Supplementary Note: Sequence variants of an antibody Fv directed at the RNA-binding protein Hfq

The target is the RNA-binding protein Hfq from Polycladospora coralii; the sequence used may be one domain of it: MAKKQLNIQEAFLSELKNKSIPCTMFLTNGFQYKGKVIGFDTYSVMLEADGKQQVVFKHVISTIVPSKKIDTRQYTG
The binder is an antibody Fv with a heavy chain (HC) and a light chain (LC), each numbered sequentially from its first residue; the starting sequence is: VH: QVQLQQSGDDLVKPGASVKLSCKASGYDFALYSMDWIKQRPGQGLEWIGRIVPLLGKAYYNEIFKGKATLTVDISSSTAYIQLSSLSSEDSAVYFCARLLDISQSLGYWGQGTSVTVSS VL: DIQMTQSPASLSASVGETVTITCRTSGDISYKLAWYQQKQGKSPQLLVYNYDRLADGVPSRFSGSGSVTQYTLKISSLQPEDFGNYYCQHYGNLPFTFGGGTKVEIK

Folding the sequences together gives this model.
Amino acid sequence: MAKKQLNIQEAFLSELKNKSIPCTMFLTNGFQYKGKVIGFDTYSVMLEADGKQQVVFKHVISTIVPSKKIDTRQYTG
Amino acid sequence: QVQLQQSGDDLVKPGASVKLSCKASGYDFALYSMDWIKQRPGQGLEWIGRIVPLLGKAYYNEIFKGKATLTVDISSSTAYIQLSSLSSEDSAVYFCARLLDISQSLGYWGQGTSVTVSS
Amino acid sequence: DIQMTQSPASLSASVGETVTITCRTSGDISYKLAWYQQKQGKSPQLLVYNYDRLADGVPSRFSGSGSVTQYTLKISSLQPEDFGNYYCQHYGNLPFTFGGGTKVEIK
């Protein structure tokens, strides 16, 4: 099993979290949230927006768009 | 500044279709959902649905499924609503509206387009 | 779907009076409630979001409060420009729904 290839999601979320990059999170139910990733695990992403924290389960997330381009070459090859 | 400019008013015949537009400016159109709201004369507001331009996906209030179709053209920053099989109940003002950055509330509204279905 | 019951349907008040408008929800909306003002022939304008936060540019005589299923818009010291229609809206889940509206008229 190639564990390095399964970590693209983790690398992306870590970059957003560690650099406090604002992002837009689109959910499969039509909601959108603008905020910063402050934590995540295998199943969840914790987002902070407007002083409020919420946990969003990954299976309901459609797309996460950073407010600025991030460099993923160091994580993907 | 966010601006939503809607198309001009329409007078249409029963059974026809009409397509209304909402041209957005002052923000990244692809990254914000656009909602549509109906207001019949002298009456309150009804939420029709939402479209997410980046995803090309629309979400409808059940009572408007089959009546309304939401689309976008990202290259022109324009959202559309098509209303089919028009009847007198469809005579109303139709608004487009965009969410605030920090909530699902509707912070920015177009000026509205009046559709009148003549008998 | 969440039902929104707004009251009163209309009220009459004089400039300088304080009025309150109530919105009751049929279920918990997690404070995801907004208030809009609509003057005749104009688009709605957001006054309050997330139940108690004023939108930018809204005078401080407007305030929102409430909890769980009961929410209130208060207009202190009414001004001539405050007469018009007011609507609550929830956005706790789709579909979004609006209250039936409250017409605020000059006495």

All structures here are computed, not measured, and each reported change in binding reflects how a structure prediction model scores that variant's interface.

1. The first variant carries two HC mutations, Ser33→Thr in CDR-H1 and Gly107→Ala in CDR-H3. In the starting design, Ser33 hydrogen-bonds to target Gln32 through both its backbone and its side chain, while Gly107 has no steady target contact. Predicted engagement of the target by the Ser33→Thr/Gly107→Ala variant intensifies, and this variant becomes the baseline. Thr33 keeps the backbone hydrogen bond and now lies against Gln32, whereas Ala107 still touches nothing on the target. The extra methyl group of Thr plausibly helps, although the pair is not separated.

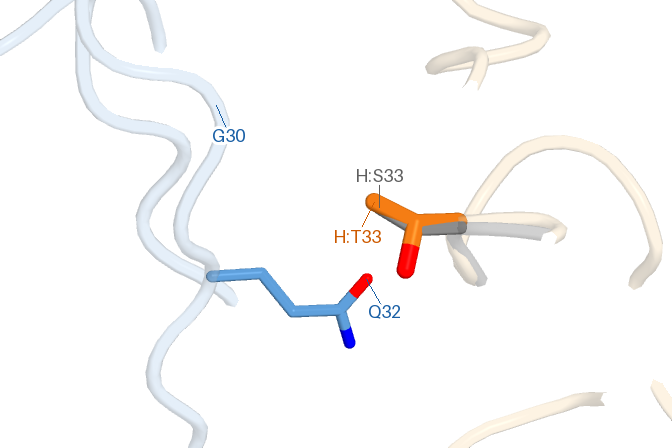
Close-up of HC Ser33→Thr with target residues Gly30 and Gln32; the old side chain is gray, the new one orange and the target blue. The close-ups each come from a single predicted structure, whose polar contacts are dashed; the text counts only contacts that most of the models share.

2. The next variant combines HC Tyr32→Phe in CDR-H1 with LC Gly92→Ser in CDR-L3. Tyr32 rests against target Lys34, and Gly92 only grazes target Phe31. Put simply, the two mutations are predicted to make this binder stick to the target just as before, so the baseline stands. Phe32 still covers Lys34 and Ser92 still grazes Phe31. Elsewhere, HC Leu31 gains contacts with target Phe26 and Gln32, while LC Arg53 loses a salt bridge with target Asp50. The retained aromatic ring probably explains why losing the Tyr hydroxyl costs little.

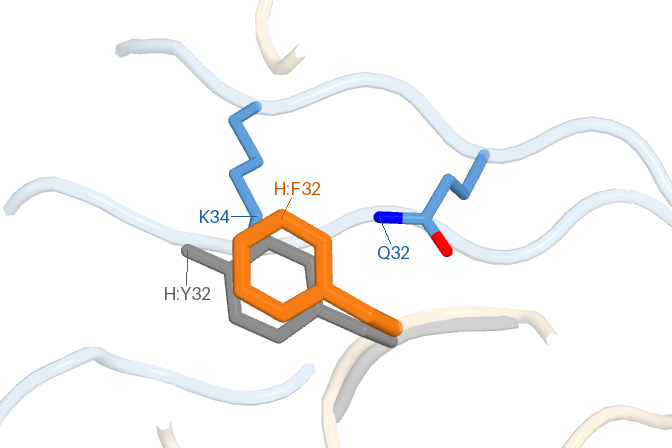
Close-up of HC Tyr32→Phe with target residues Gln32 and Lys34.

3. A single mutation follows in CDR-H2, HC Leu54→Ile. Leu54 sits against target Phe26. The mutation is worth a look because it is predicted not to move binding to the target appreciably; the baseline is unchanged. Ile54 keeps the Phe26 contact and adds one with target Val65. Leu and Ile are both aliphatic and equal in size, which is likely why the exchange is nearly neutral.

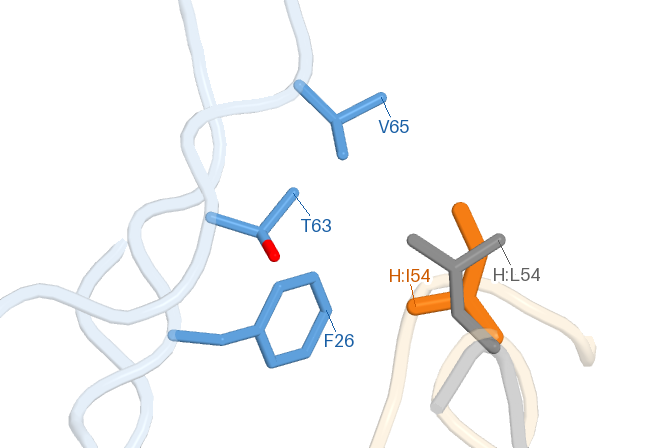
Close-up of HC Leu54→Ile with target residues Phe26, Thr63 and Val65.

4. LC Gly92→Lys is tested alone in CDR-L3, where Gly92 makes only marginal contact with target Phe31. Once the mutation is made, the interaction with the target is predicted to be strengthened, and the variant becomes the new baseline. Lys92 itself touches Phe31 no more than Gly did. The one recorded gain lies elsewhere, a hydrogen bond from the backbone of HC Leu31 to target Gln32. The contacts do not show how the new side chain produces the improvement.

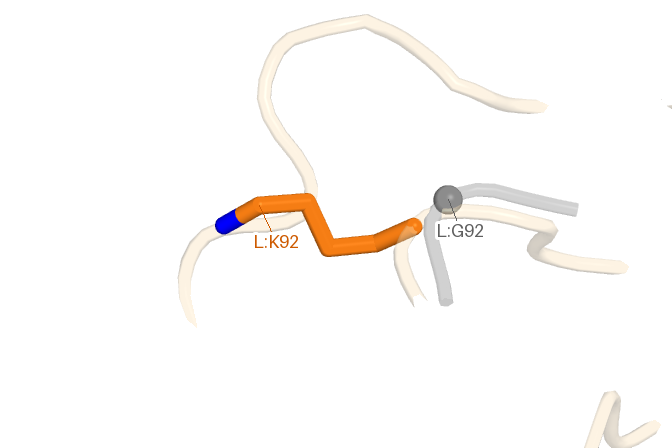
Close-up of LC Gly92→Lys, with no target residue close enough to be drawn.

5. This variant joins HC Leu99→Asn in CDR-H3 to LC Arg53→Tyr in CDR-L2. Leu99 lies against target Gln32, and Arg53 has no steady target contact. Once both mutations are made, the binder is predicted to grip the target far more loosely than the baseline does, and they are not carried forward. Asn99 hydrogen-bonds to Gln32 and Tyr53 settles on target Lys52, while HC Asp101 and Ile102 also gain contacts. Against this, HC Leu31, Thr33 and Tyr59 each lose a hydrogen bond to the target, which may outweigh the gains. The two mutations cannot be told apart here.

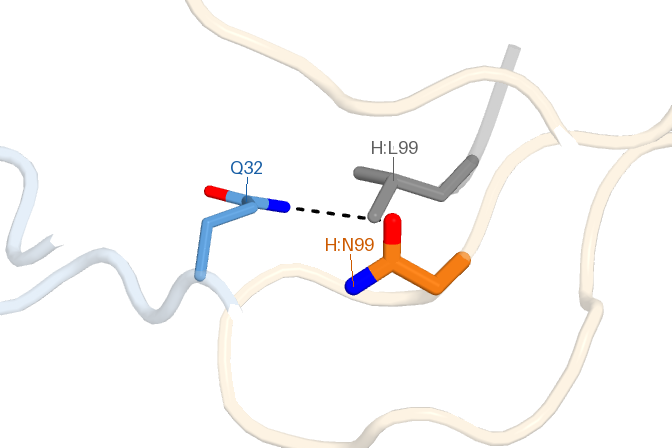
Close-up of HC Leu99→Asn with target residue Gln32.

6. HC Tyr59→Asn is a single mutation in CDR-H2. The Tyr59 side chain hydrogen-bonds to the backbone of target Thr28 and Gly30 and covers Thr28, Asn29 and Gly30. Predicted engagement of the target by the Tyr59→Asn variant wanes, and the baseline is retained. Asn59 makes only slight contact with the same three residues. HC Arg50 and Lys57 pick up contacts nearby, but the backbone hydrogen bond from HC Leu31 to target Gln32 disappears. Asn is probably too small to replace the broad aromatic side chain.

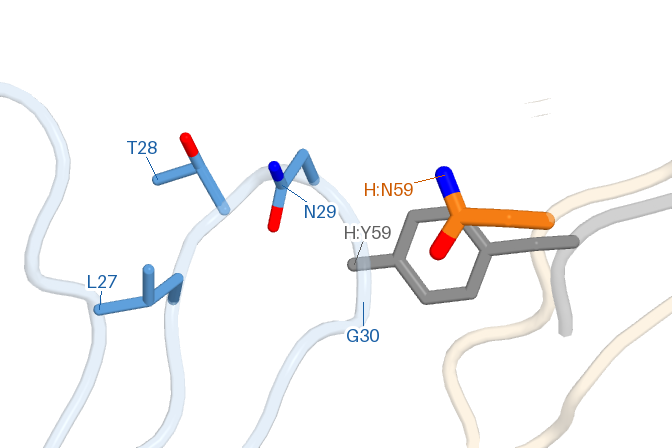
Close-up of HC Tyr59→Asn with target residues Leu27, Thr28, Asn29 and Gly30.

7. Two CDR-L3 mutations are combined, LC Tyr91→Phe and LC Phe96→Tyr. Tyr91 has a marginal contact with target Phe31, and Phe96 is stacked more fully against the same residue. Put simply, the pair is predicted to make this binder stick to the target much less tightly, and the baseline stays in place. Tyr96 keeps its Phe31 contact and adds a hydrogen bond to the backbone of target Asn29; Phe91 is little changed. However, LC Leu94 no longer reaches Phe31, and HC Leu31 loses its hydrogen bond to target Gln32. The lost nonpolar contact of Leu94 may contribute, but neither mutation can be singled out.

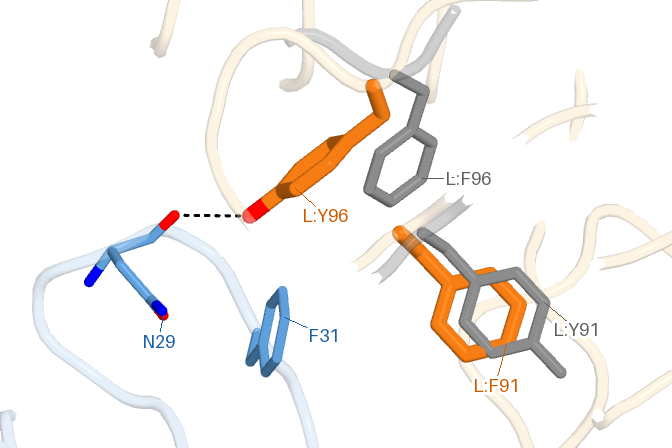
Close-up of LC Phe96→Tyr and LC Tyr91→Phe with target residues Asn29 and Phe31.

8. HC Gln104→Gly in CDR-H3 is paired with LC Lys92→Tyr in CDR-L3. Gln104 rests on target Phe31 and its side chain hydrogen-bonds to the backbone of target Gln32; Lys92 barely reaches Phe31. This pair is worth a look because it is predicted to impair binding to the target severely, leaving the baseline as it was. Gly104 has no steady contact, and Tyr92 makes no more of Phe31 than Lys did. Gly has no side chain with which to replace the Gln contacts, a likely part of the loss, though the second mutation may also contribute.

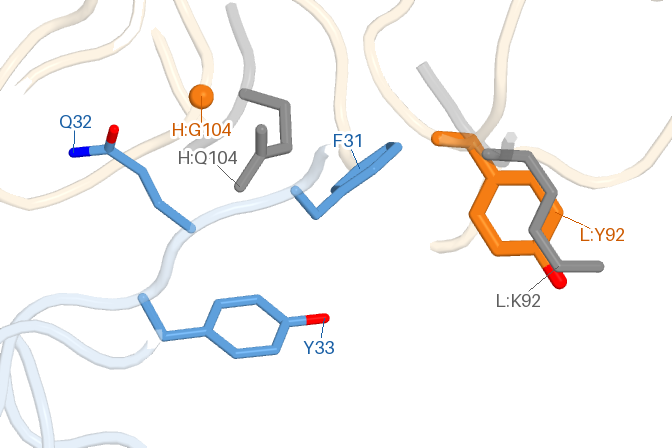
Close-up of HC Gln104→Gly and LC Lys92→Tyr with target residues Phe31, Gln32 and Tyr33.

9. HC Leu31→Ile in CDR-H1 is combined with LC Leu94→His in CDR-L3. The Leu31 backbone hydrogen-bonds to target Gln32 and Lys34 while its side chain lies against target Val65; Leu94 covers target Phe31. Once both mutations are made, the interaction with the target is predicted to be undermined, and the baseline is kept. Ile31 retains only the hydrogen bond to Lys34. His94 gains a hydrogen bond to the backbone of target Asn29 and touches Gly30 as well as Phe31. The loss of nonpolar contact with Val65 is a plausible cause, but the pair leaves the matter open.

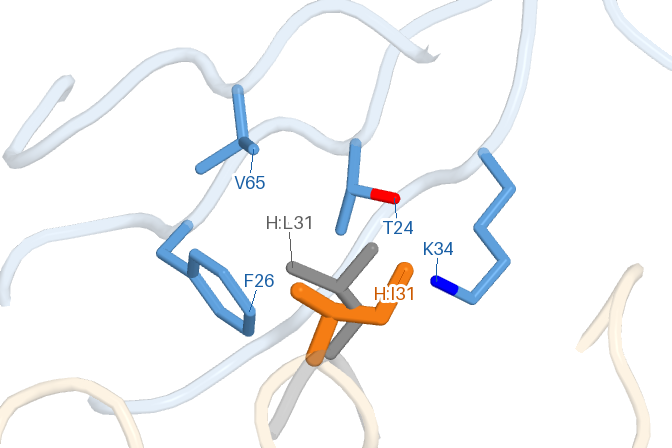
Close-up of HC Leu31→Ile with target residues Thr24, Phe26, Lys34 and Val65.

10. This variant carries HC Leu54→Ser in CDR-H2 and HC Ile102→Phe in CDR-H3. In the baseline, Leu54 only skims target Phe26 and Val65, while Ile102 sits against target Asp50. Once both mutations are made, the binder is predicted to grip the target more tightly than the baseline does, and the variant takes over as the baseline. Ser54 remains at the margin, whereas Phe102 spreads over target Lys34, Ala49 and Asp50. HC Leu31 exchanges its Gln32 hydrogen bond for one to Thr24 and reaches Ser67. The larger aromatic side chain at 102 probably helps, although the mutations are not separated.

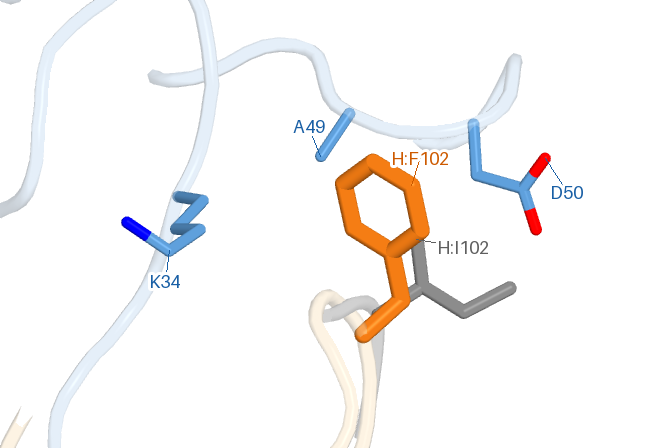
Close-up of HC Ile102→Phe with target residues Lys34, Ala49 and Asp50.

11. HC Tyr32→Phe in CDR-H1 is made together with HC Leu99→Lys in CDR-H3. Tyr32 lies over target Lys34 and Leu99 against target Gln32. Predicted engagement of the target by the Tyr32→Phe/Leu99→Lys variant wanes drastically, and the baseline does not change. The model places neither new side chain reliably, so no contacts can be read. Since Tyr32→Phe is nearly neutral in the pair of paragraph 2, suspicion falls on the charged Lys replacing a nonpolar Leu.

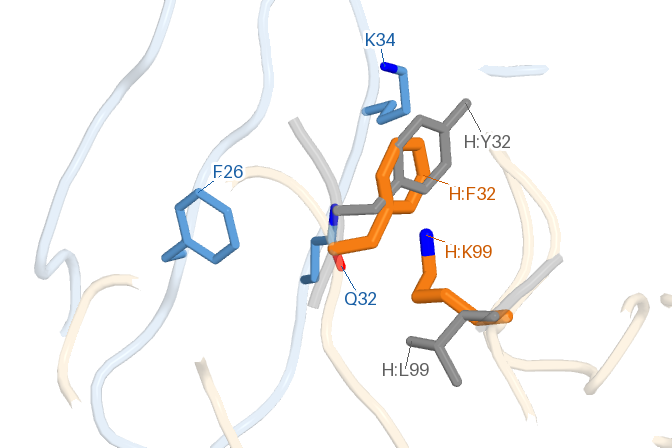
Close-up of HC Tyr32→Phe and HC Leu99→Lys with target residues Phe26, Gln32 and Lys34.

12. Two CDR-H2 mutations are introduced, HC Leu55→Ser and HC Ala58→Thr. Leu55 rests against target Thr63, and Ala58 has no steady target contact. Put simply, the pair is predicted to make this binder stick to the target more tightly, and the variant becomes the baseline. Neither Ser55 nor Thr58 makes a steady contact, so the direct contacts do not explain the gain. The one other change is that LC Arg53 no longer lies close to target Lys52; relief of that like-charge repulsion may help.

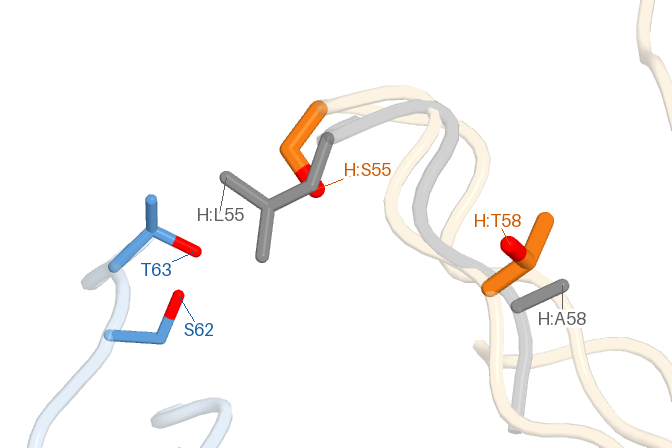
Close-up of HC Leu55→Ser and HC Ala58→Thr with target residues Ser62 and Thr63.

13. LC Leu94→His is now made alone in CDR-L3, where Leu94 covers target Gly30 and Phe31. The mutation is worth a look because it is predicted to impair binding to the target, and the baseline is kept. His94 hydrogen-bonds to the backbone of target Asn29 but gives up the steady contact with Gly30 and Phe31. LC Arg53 also returns to the neighborhood of target Lys52. The polar contact apparently does not repay the lost nonpolar one.

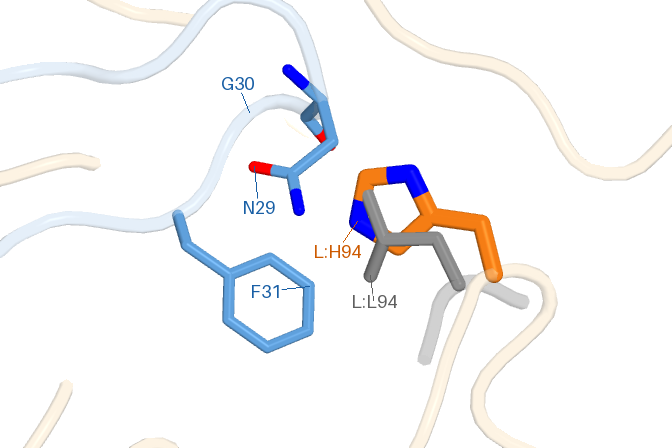
Close-up of LC Leu94→His with target residues Asn29, Gly30 and Phe31.

14. HC Leu31→Ile is likewise made alone in CDR-H1. The Leu31 backbone hydrogen-bonds to target Thr24 and Lys34, and its side chain lies against target Val65 and Ser67. Once the mutation is made, the interaction with the target is predicted to be severely undermined; the baseline is unaffected. Ile31 keeps Lys34 and Val65 but loses Thr24 and Ser67, while HC Thr33 settles on target Gln32. As Ile is as nonpolar as Leu, the different side-chain shape is the likelier cause.

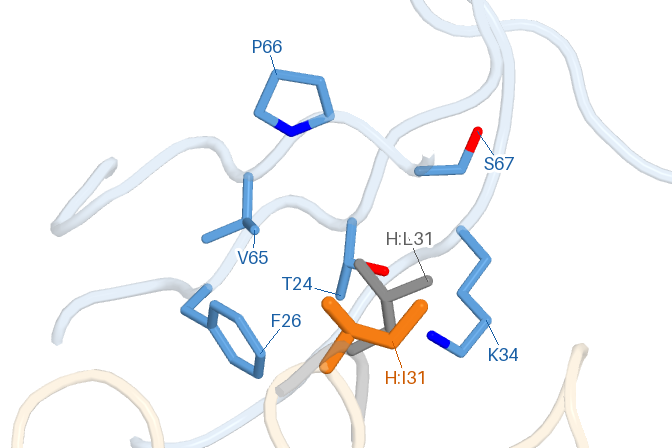
Close-up of HC Leu31→Ile with target residues Thr24, Phe26, Lys34, Val65, Pro66 and Ser67.

15. LC Asn93→Ile and LC Phe96→Pro are combined in CDR-L3. Asn93 has a slight contact with target Phe31, against which Phe96 packs more fully. Once both mutations are made, the binder is predicted to grip the target about as tightly as the baseline does, so the baseline remains. Ile93 still grazes Phe31, but Pro96 has no steady contact. The aromatic contact from position 96 thus seems dispensable in this pair, unless Ile93 compensates for its loss.

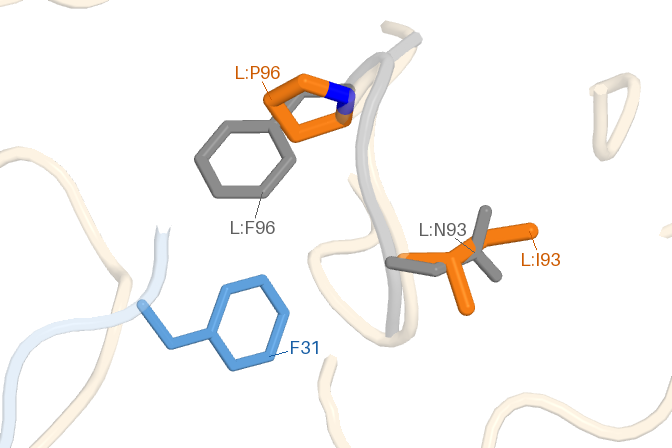
Close-up of LC Asn93→Ile and LC Phe96→Pro with target residue Phe31.

16. HC Val52→Phe in CDR-H2 is paired with HC Asp101→Thr in CDR-H3. Val52 lies against target Phe26 and Asp101 against target Lys34. Predicted engagement of the target by the Val52→Phe/Asp101→Thr variant wanes, and the baseline is retained. Phe52 extends its contacts to target Leu27 and Gly30, and Thr101 still touches Lys34, but HC Thr33 loses its side-chain hydrogen bond to target Gln32. Removing a negative charge beside Lys34 may also cost something; the pair does not settle it.

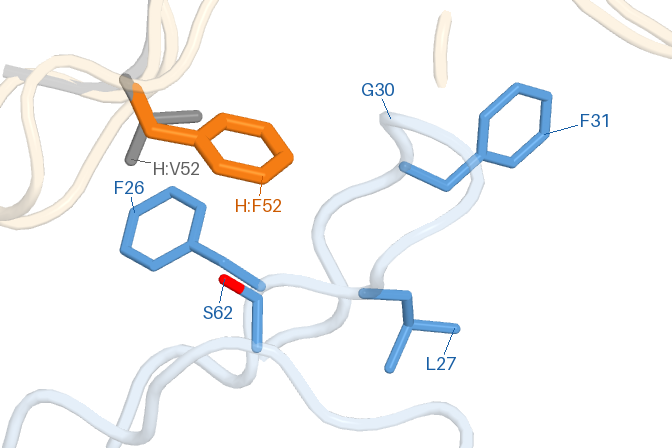
Close-up of HC Val52→Phe with target residues Phe26, Leu27, Gly30, Phe31 and Ser62.

17. HC Leu99→Ala in CDR-H3 is combined with LC Leu94→Arg in CDR-L3. Leu99 rests on target Gln32, and Leu94 on target Gly30 and Phe31. Put simply, the pair is predicted to make this binder stick to the target far less tightly, and the baseline stands. Ala99 barely meets Gln32, and Arg94 exchanges its predecessor's contacts for a hydrogen bond to the backbone of target Asn29. Several HC residues shift toward Gln32 without rescuing the prediction. Reduced nonpolar contact at both positions is the likely reason, with the shares unknown.

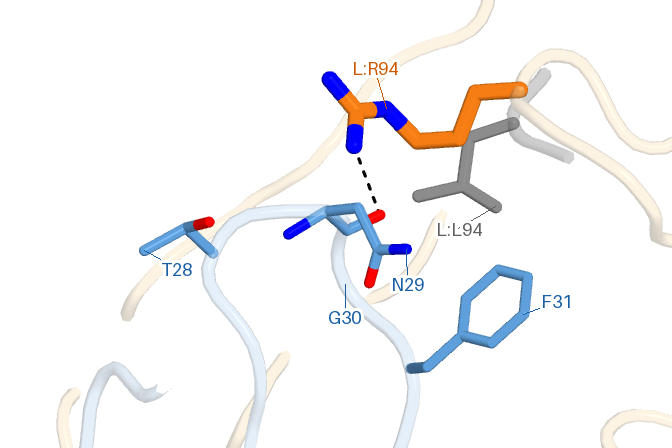
Close-up of LC Leu94→Arg with target residues Thr28, Asn29, Gly30 and Phe31.

The overall best design is the variant of paragraph 12, which is predicted to bind far better than the starting design. It carries HC Ser33→Thr, Leu54→Ser, Leu55→Ser, Ala58→Thr, Ile102→Phe and Gly107→Ala, with LC Gly92→Lys: VH: QVQLQQSGDDLVKPGASVKLSCKASGYDFALYTMDWIKQRPGQGLEWIGRIVPSSGKTYYNEIFKGKATLTVDISSSTAYIQLSSLSSEDSAVYFCARLLDFSQSLAYWGQGTSVTVSS VL: DIQMTQSPASLSASVGETVTITCRTSGDISYKLAWYQQKQGKSPQLLVYNYDRLADGVPSRFSGSGSVTQYTLKISSLQPEDFGNYYCQHYKNLPFTFGGGTKVEIK

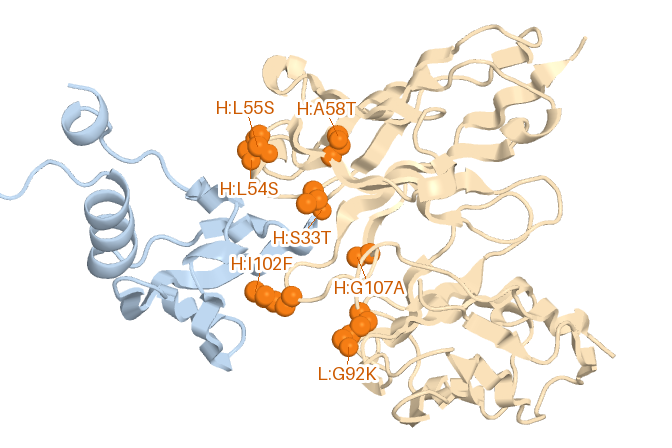
The whole final complex, with the target in pale blue, the binder in pale orange and the side chains that differ from the start as orange spheres.

What this target wants from a binder, as far as the predictions show, is a well-fitted nonpolar and aromatic surface supported by hydrogen bonds to the strand and loop around target Thr28 to Lys34. They favor Leu at HC 31, where Ile alone is strongly disfavored, and Tyr at HC 59, whose broad side chain both covers the Thr28 to Gly30 stretch and hydrogen-bonds to its backbone. They favor Leu at LC 94 over His, even though His gains a hydrogen bond. Leu at HC 99 also looks important: Asn, Lys and Ala all accompany large predicted losses, though always alongside another mutation.

Lys at LC 92 is favored over Gly on its own evidence, without a visible contact to explain it. Thr at HC 33 and Phe at HC 102 belong to improved pairs and are reasonable choices rather than proven ones. HC 54 lies at the margin and tolerates Ile, while Ser there is part of an improved pair. At HC 32, an aromatic residue over target Lys34 seems sufficient. Keeping Gln at HC 104 and Asp at HC 101 is prudent, since their replacements appear only in weakened pairs. LC 96 is ambiguous, because Tyr accompanies a large loss and Pro almost none.

The predictions advise against trading nonpolar contacts for a single new hydrogen bond, against shrinking side chains that cover the target, and, more tentatively, against placing positive charge close to target Lys52.